# Tuning a minibinder against a Sphingomonas BLUF domain-containing protein

The target is a BLUF domain-containing protein from Sphingomonas.

Target sequence: MIRFDGVVMSLMSLLYISSSTMTVEDAPYEVARIAAASRAHNPTVDITGALLFTGTHFAQILEGEEEAVDALLAKLHADPRHRDLQVVQRGPIAMRRCAGWNMAYSGSSTGVASYVMRVLDAADDEARAKAAKALANLMVEFVG

Starting binder sequence: MSKAEKKLEELKEELKKEGYKNISEVIPYKIKGSNVAILKLYKDGEEEDIFYKIIYDAETDTVTTKLIKIKL

All structures and binding effects described here are predicted by computation; none has been measured.

## Round 1

The binder receives I to Q at position 38 in strand 2 and, at its C-terminal end, I to V at 70, K to E at 71 and L to V at 72. Predicted affinity is much lower, so the starting design remains the reference, the best so far.

In the reference, binder I38 rests on target F142, I70 on target Y115, A134, N137, L138 and E141, and L72 on target Y115 and R118. The variant cannot be placed reliably, but smaller or more polar side chains may cover this largely nonpolar patch poorly.

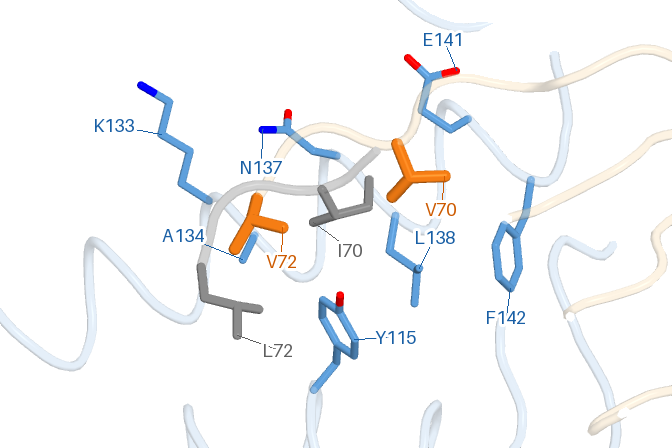
I to V at 70 and L to V at 72, overlaid on the reference pose near target Y115, A134 and L138, with old side chains gray, new ones orange and target residues blue. Only one of the repeated predictions is pictured each time, with dashes for its possible hydrogen bonds; some don't hold up in repeat predictions, and the text doesn't count them.

## Round 2

The binder's strands take A to P at position 37, F to Y at 51, I to V at 68 and I to L at 70. The result is a large predicted loss.

No dependable binding arrangement emerges. Binder F51 normally nestles against target Y115, L138 and F142, where an added hydroxyl could be costly to bury. Proline may also disrupt strand 2.

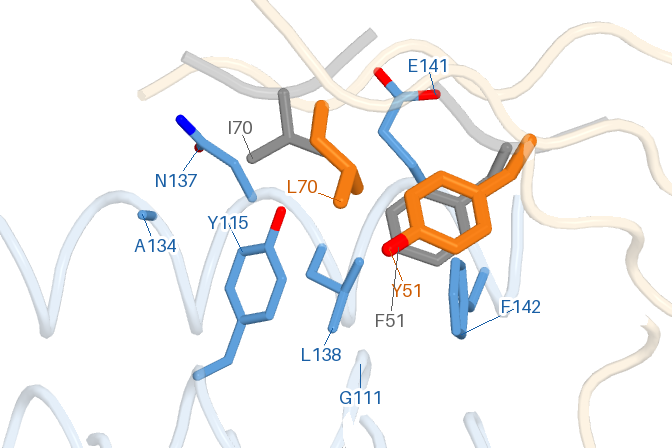
I to L at 70 and F to Y at 51, overlaid on the reference pose near target Y115, L138 and F142.

## Round 3

This round combines V to F at position 26, F to W at 51, K to R at 53 and L to Y at 72. The variant is a poorer predicted binder.

Binder W51 additionally reaches target G111 and V112 and hydrogen-bonds to target Y115, while binder Y72 bonds to target R118. However, binder F26 only grazes target Y105, where valine sat snugly, and binder I70 leaves target A134. The extra bulk may disturb the fit despite adding contacts.

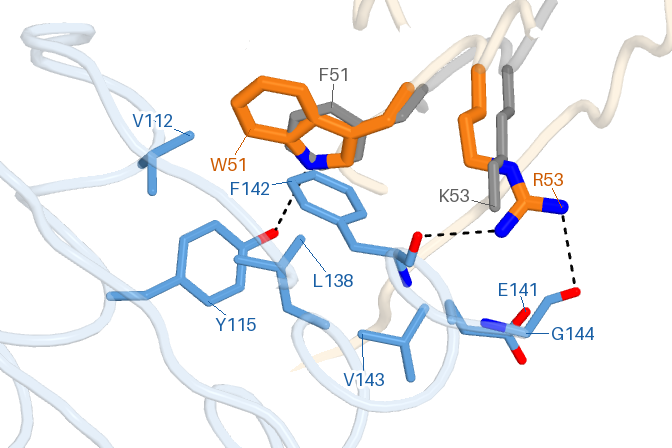
F to W at 51 and K to R at 53, beside target Y115, F142 and G144.

## Round 4

A to P at position 58, in a loop, accompanies L to K at 67 in strand 4. The pair is predicted to be deleterious.

Neither position contacts the target consistently, before or after. Binder I27 loses its contact with target Y105, suggesting an indirect effect.

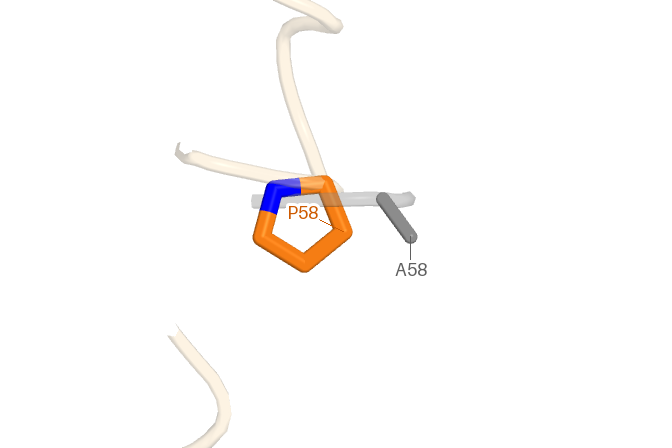
A to P at 58, with no target residue close enough to draw.

## Round 5

The substitutions are V to S at position 26, K to N at 53, K to N at 66 and L to D at 72. They are expected to reduce affinity sharply.

In the reference, binder K53 hydrogen-bonds to the backbone of target F142 and G144, and binder K66 forms a salt bridge with target E141. The variant's placement is uncertain, but short, neutral asparagines probably cannot fill these roles.

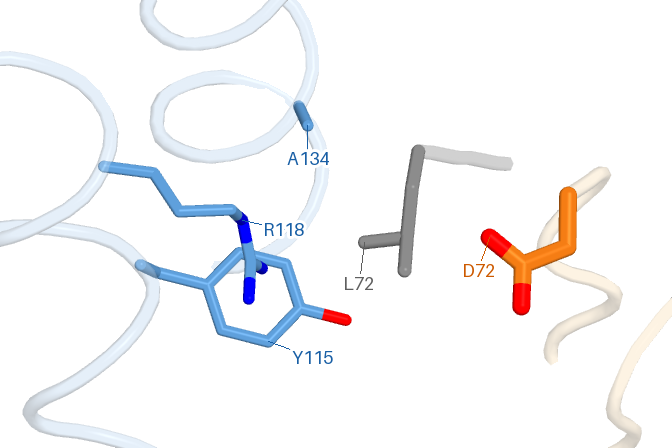
L to D at 72, overlaid on the reference pose near target Y115 and R118.

## Round 6

Strand 3 receives D to E at position 49 and F to Y at 51. Predicted affinity is far lower.

Binder D49 originally hydrogen-bonds to target Y115, a geometry that longer glutamate might spoil. Both variants carrying binder Y51 lack a reliable pose, which casts suspicion on its hydroxyl without isolating it.

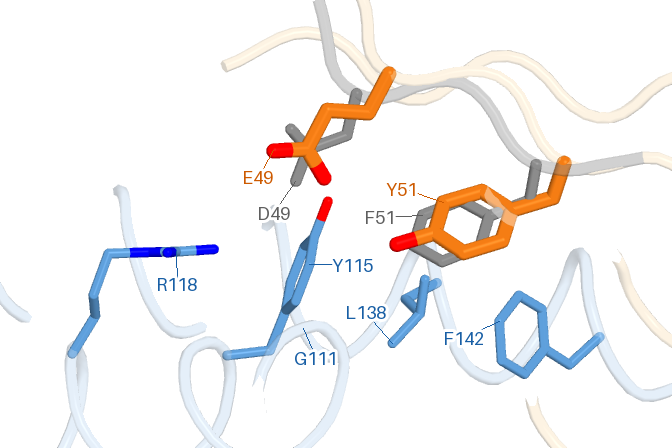
F to Y at 51 and D to E at 49, overlaid on the reference pose near target Y115, L138 and F142.

## Round 7

Here the binder takes S to N at position 2, I to A at 27, I to L at 31 and L to K at 67. It is a much poorer predicted binder.

Of the replaced residues, only I27 steadily touches the target, at Y105. Alanine offers less surface, but without a trustworthy complex the cause remains open.

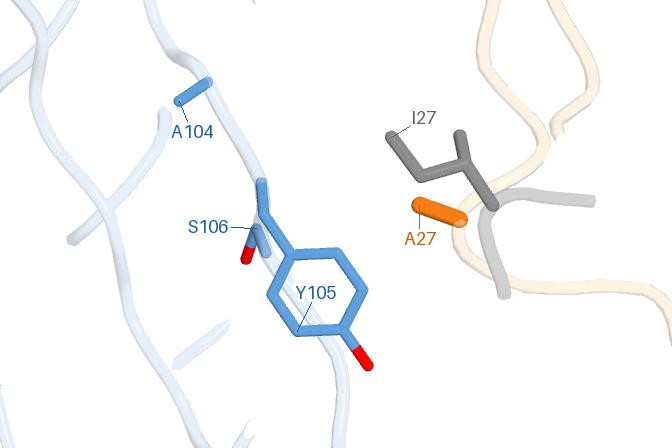
I to A at 27, overlaid on the reference pose near target A104, Y105 and S106.

## Round 8

S to E at position 24 in strand 1 joins A to V at 37 in strand 2. The pair brings a predicted gain and is carried into the new reference.

Binder E24 hydrogen-bonds to target loop residue S109, plausibly because it reaches farther than serine, which had no steady partner. Binder K53 adds a bond to the target E141 backbone, while binder V26 leaves target Y105. Binder V37 makes no lasting target contact but may help by stabilizing its strand.

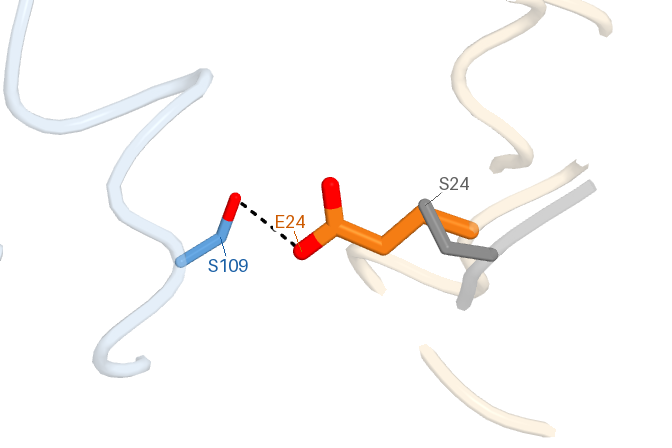
S to E at 24, beside target S109.

## Round 9

I to L at position 31 in strand 1 comes with I to V at 54 in strand 3. Predicted affinity is lower.

Binder L31 brushes target R39, and binder Y29 gains contact with target M103. Meanwhile, binder K40 leaves target G111 and binder K53 loses its bond to target E141, which may outweigh those additions.

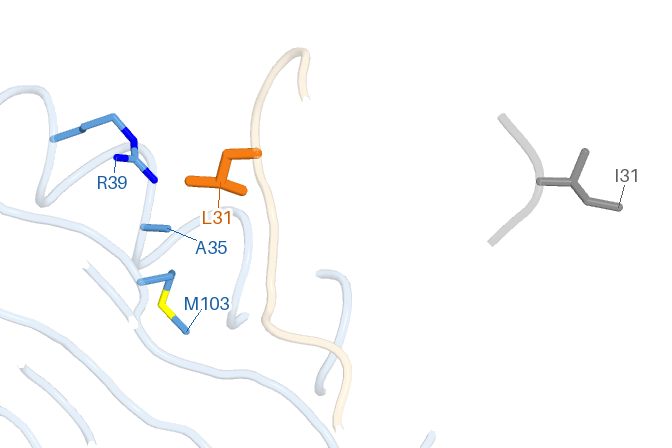
I to L at 31 near target R39 and M103, with the old binder overlaid on the new pose.

## Round 10

This variant carries K to Y at position 12 in the helix and, in strand 1, E to I at 24, V to S at 26 and K to Q at 30. The set is predicted to be deleterious.

Binder I24 cannot supply glutamate's hydrogen bond to target S109. Binder V26 lay against target S109, V112 and F142, whereas its replacement meets target Y105. The pose shifts, adding contacts along target M103 to Y105 that apparently do not compensate.

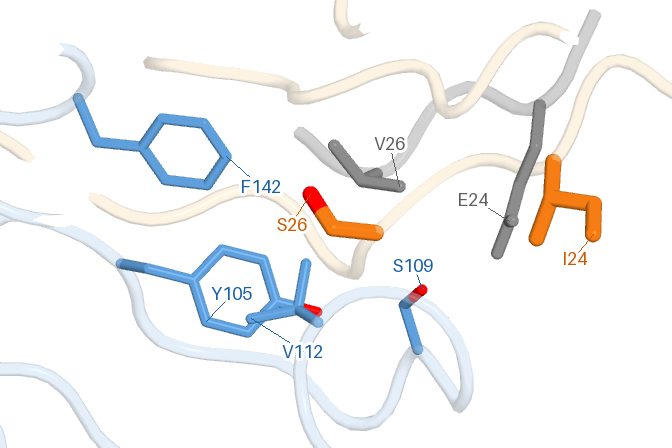
V to S at 26 and E to I at 24, beside target Y105, S109 and V112.

## Round 11

The binder receives L to A at position 8 in the helix, I to L at 31, and the loop substitutions K to I at 43 and E to K at 59. This is a better predicted binder and becomes the reference.

Among these residues, only L31 approaches the target, lightly, at R39 and N102. Binder Y29 settles against target M103 and S106, and binder V26 replaces I27 against target Y105. Since L31 also appeared in rounds with predicted losses, the contacts do not reveal which substitution helps.

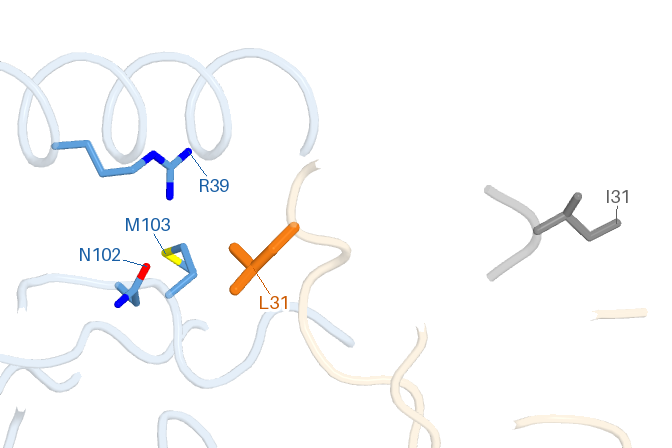
I to L at 31 near target R39, N102 and M103, with the old binder overlaid on the new pose.

## Round 12

P to K at position 28 in strand 1 is paired with I to V at 54. The combination is predicted to be neutral, and the reference stays.

Binder K28 loses proline's faint contact with target A104 and Y105. Binder V26 returns to target S109 and V112, while binder Y29 leaves target M103 and S106. Strand 1 seems to have comparably favorable arrangements.

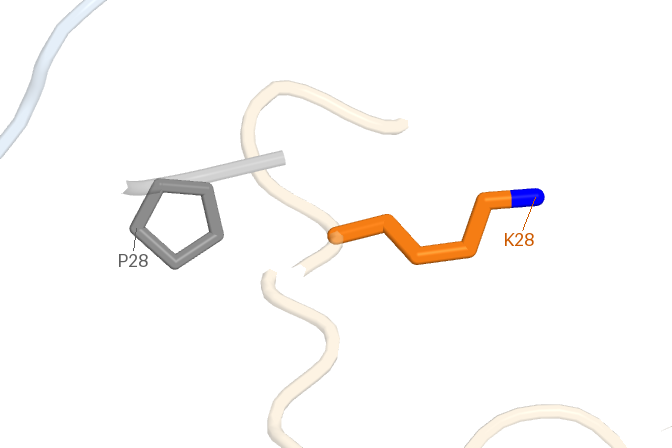
P to K at 28, with the old binder overlaid on the new pose and no target residue close enough to draw.

## Round 13

The substitutions are Y to E at position 42 in strand 2 and F to I at 51. Together they are expected to reduce affinity.

Binder I51 merely skims target L138, where phenylalanine also covered target Y115 and F142. The salt bridge from binder K66 to target E141 disappears too. A flat ring probably suits this aromatic patch better, although position 42, which loses a light touch on target G111, may contribute.

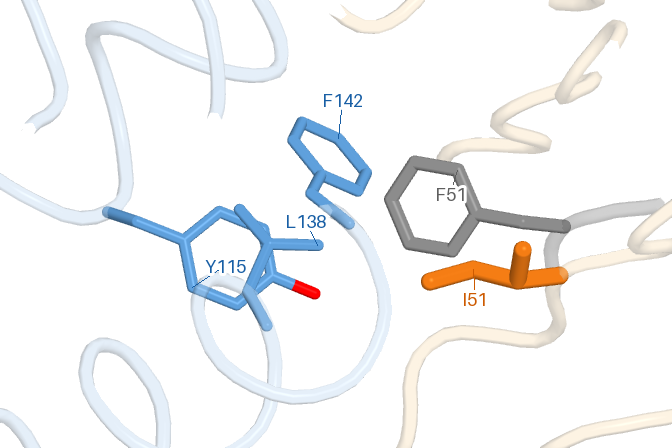
F to I at 51, beside target Y115, L138 and F142.

## Round 14

E to V at position 24 accompanies L to Q at 72. A large predicted loss follows.

Binder V24 lies against target Y105 and S109 but gives up the hydrogen bond. Binder Q72 bonds to target R118, while binder I70 leaves target A134. As in round 3, that exchange comes with lower predicted affinity, though neither round isolates it.

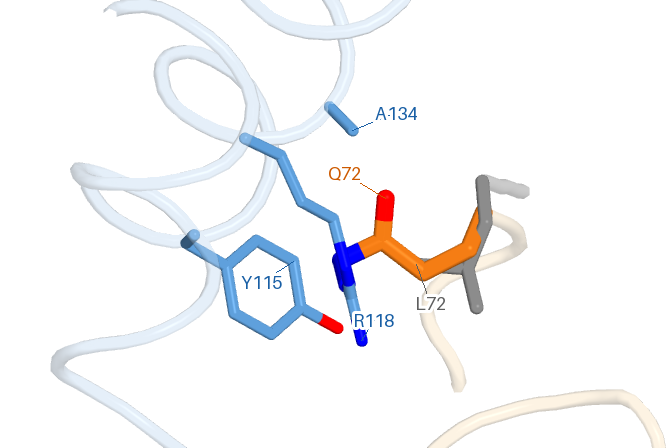
L to Q at 72, beside target Y115, R118 and A134.

## Round 15

This round combines I to A at position 27, P to K at 28, A to P at 58 and L to K at 67. Predicted affinity is higher, and all four enter the reference.

Binder A27 sits against target S106, which isoleucine only grazed. Binder V26 regains target S109 and V112, and binder Y29 trades target M103 and S106 for a hydrogen bond to the target F142 backbone, so strand 1 may be better seated. Each substitution appeared earlier without a predicted gain, suggesting that context matters.

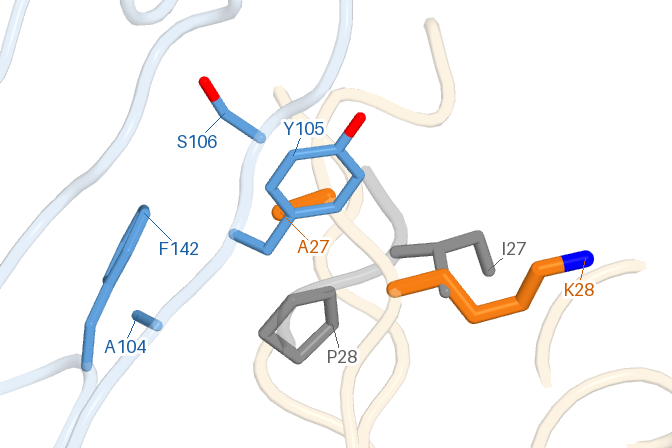
I to A at 27 and P to K at 28, beside target Y105 and S106.

## Round 16

The binder takes L to Q at position 31, K to G at 32, I to A at 38 and Y to K at 42. These are predicted to be strongly deleterious.

Binder L31 and K32 both leaned on target N102, and neither replacement does. Binder Q31 gains a backbone bond to target V143, but binder K53 loses its bond to target G144. Binder A38 still meets target F142, presumably covering less of it.

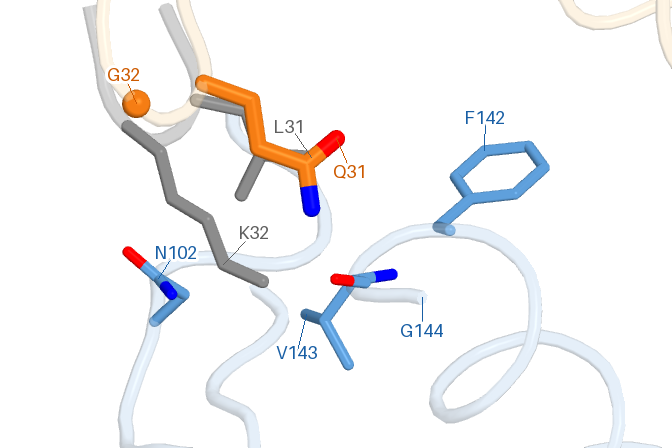
L to Q at 31 and K to G at 32, beside target N102 and V143.

## Round 17

Y to F at position 29 comes with D to P at 49. The variant is a far poorer predicted binder.

Binder F29, lacking the hydroxyl, loses the bond to the target F142 backbone, and binder P49 loses the bond to target Y115. Either could matter, as could proline distorting strand 3. A new salt bridge from binder E48 to target R118 does not compensate.

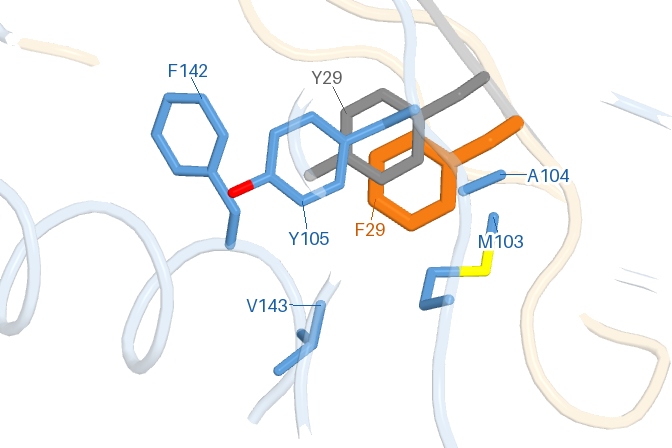
Y to F at 29, beside target M103, Y105 and F142.

## Round 18

The strands receive I to V at position 38, D to A at 49, K to H at 53 and I to V at 70. They are expected to reduce affinity greatly.

No reliable complex is modelled. Alanine cannot make aspartate's bond to target Y115, histidine lacks lysine's reach, and the valines probably thin the packing on target L138 and F142.

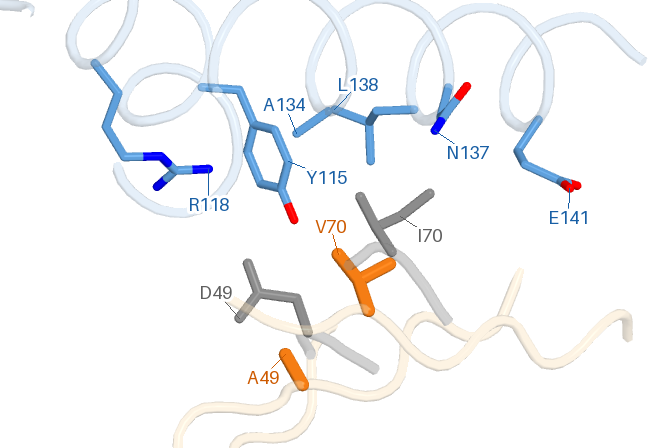
I to V at 70 and D to A at 49, overlaid on the reference pose near target Y115, A134 and L138.

## What the predictions favor

The best design comes from round 15 and also retains the substitutions of rounds 8 and 11. Its predicted affinity is much higher than the starting design's, and its interface is modelled with confidence.

Final binder sequence: MSKAEKKAEELKEELKKEGYKNIEEVAKYKLKGSNVVILKLYIDGEEEDIFYKIIYDPKTDTVTTKKIKIKL

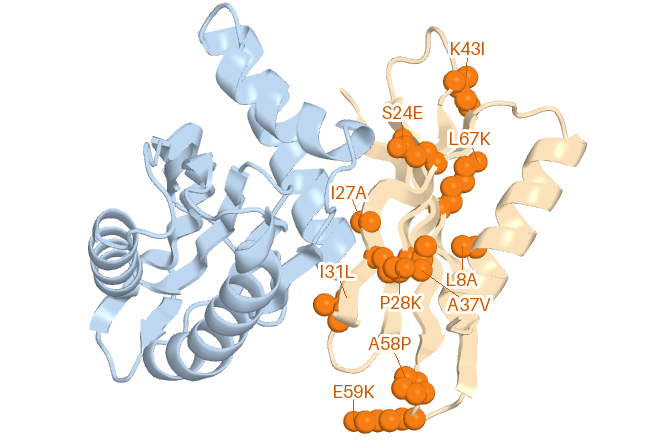
The final complex, with the target pale blue, the binder pale orange and side chains that differ from the start as orange spheres.

The predictions favor nonpolar cover for target Y115, L138 and F142, supplied by phenylalanine at binder position 51, isoleucines at 38 and 70, and leucine at 72. Around this patch they favor well-placed polar groups: binder E24 for target S109, D49 for target Y115, Y29 and K53 for the target's C-terminal backbone, K40 for the target G111 backbone, and K66 for target E141. Along the edge, binder V26 and a small A27 fit against target S106, S109 and V112, while binder L31 and K32 cover target N102.

Variants fare worse in the predictions when they replace binder F51, shrink the nonpolar side chains at 38 or 70, remove those polar groups or introduce proline into a strand. New bonds to target R118 do not rescue them. Because substitutions always come in groups, each single-position preference remains an inference.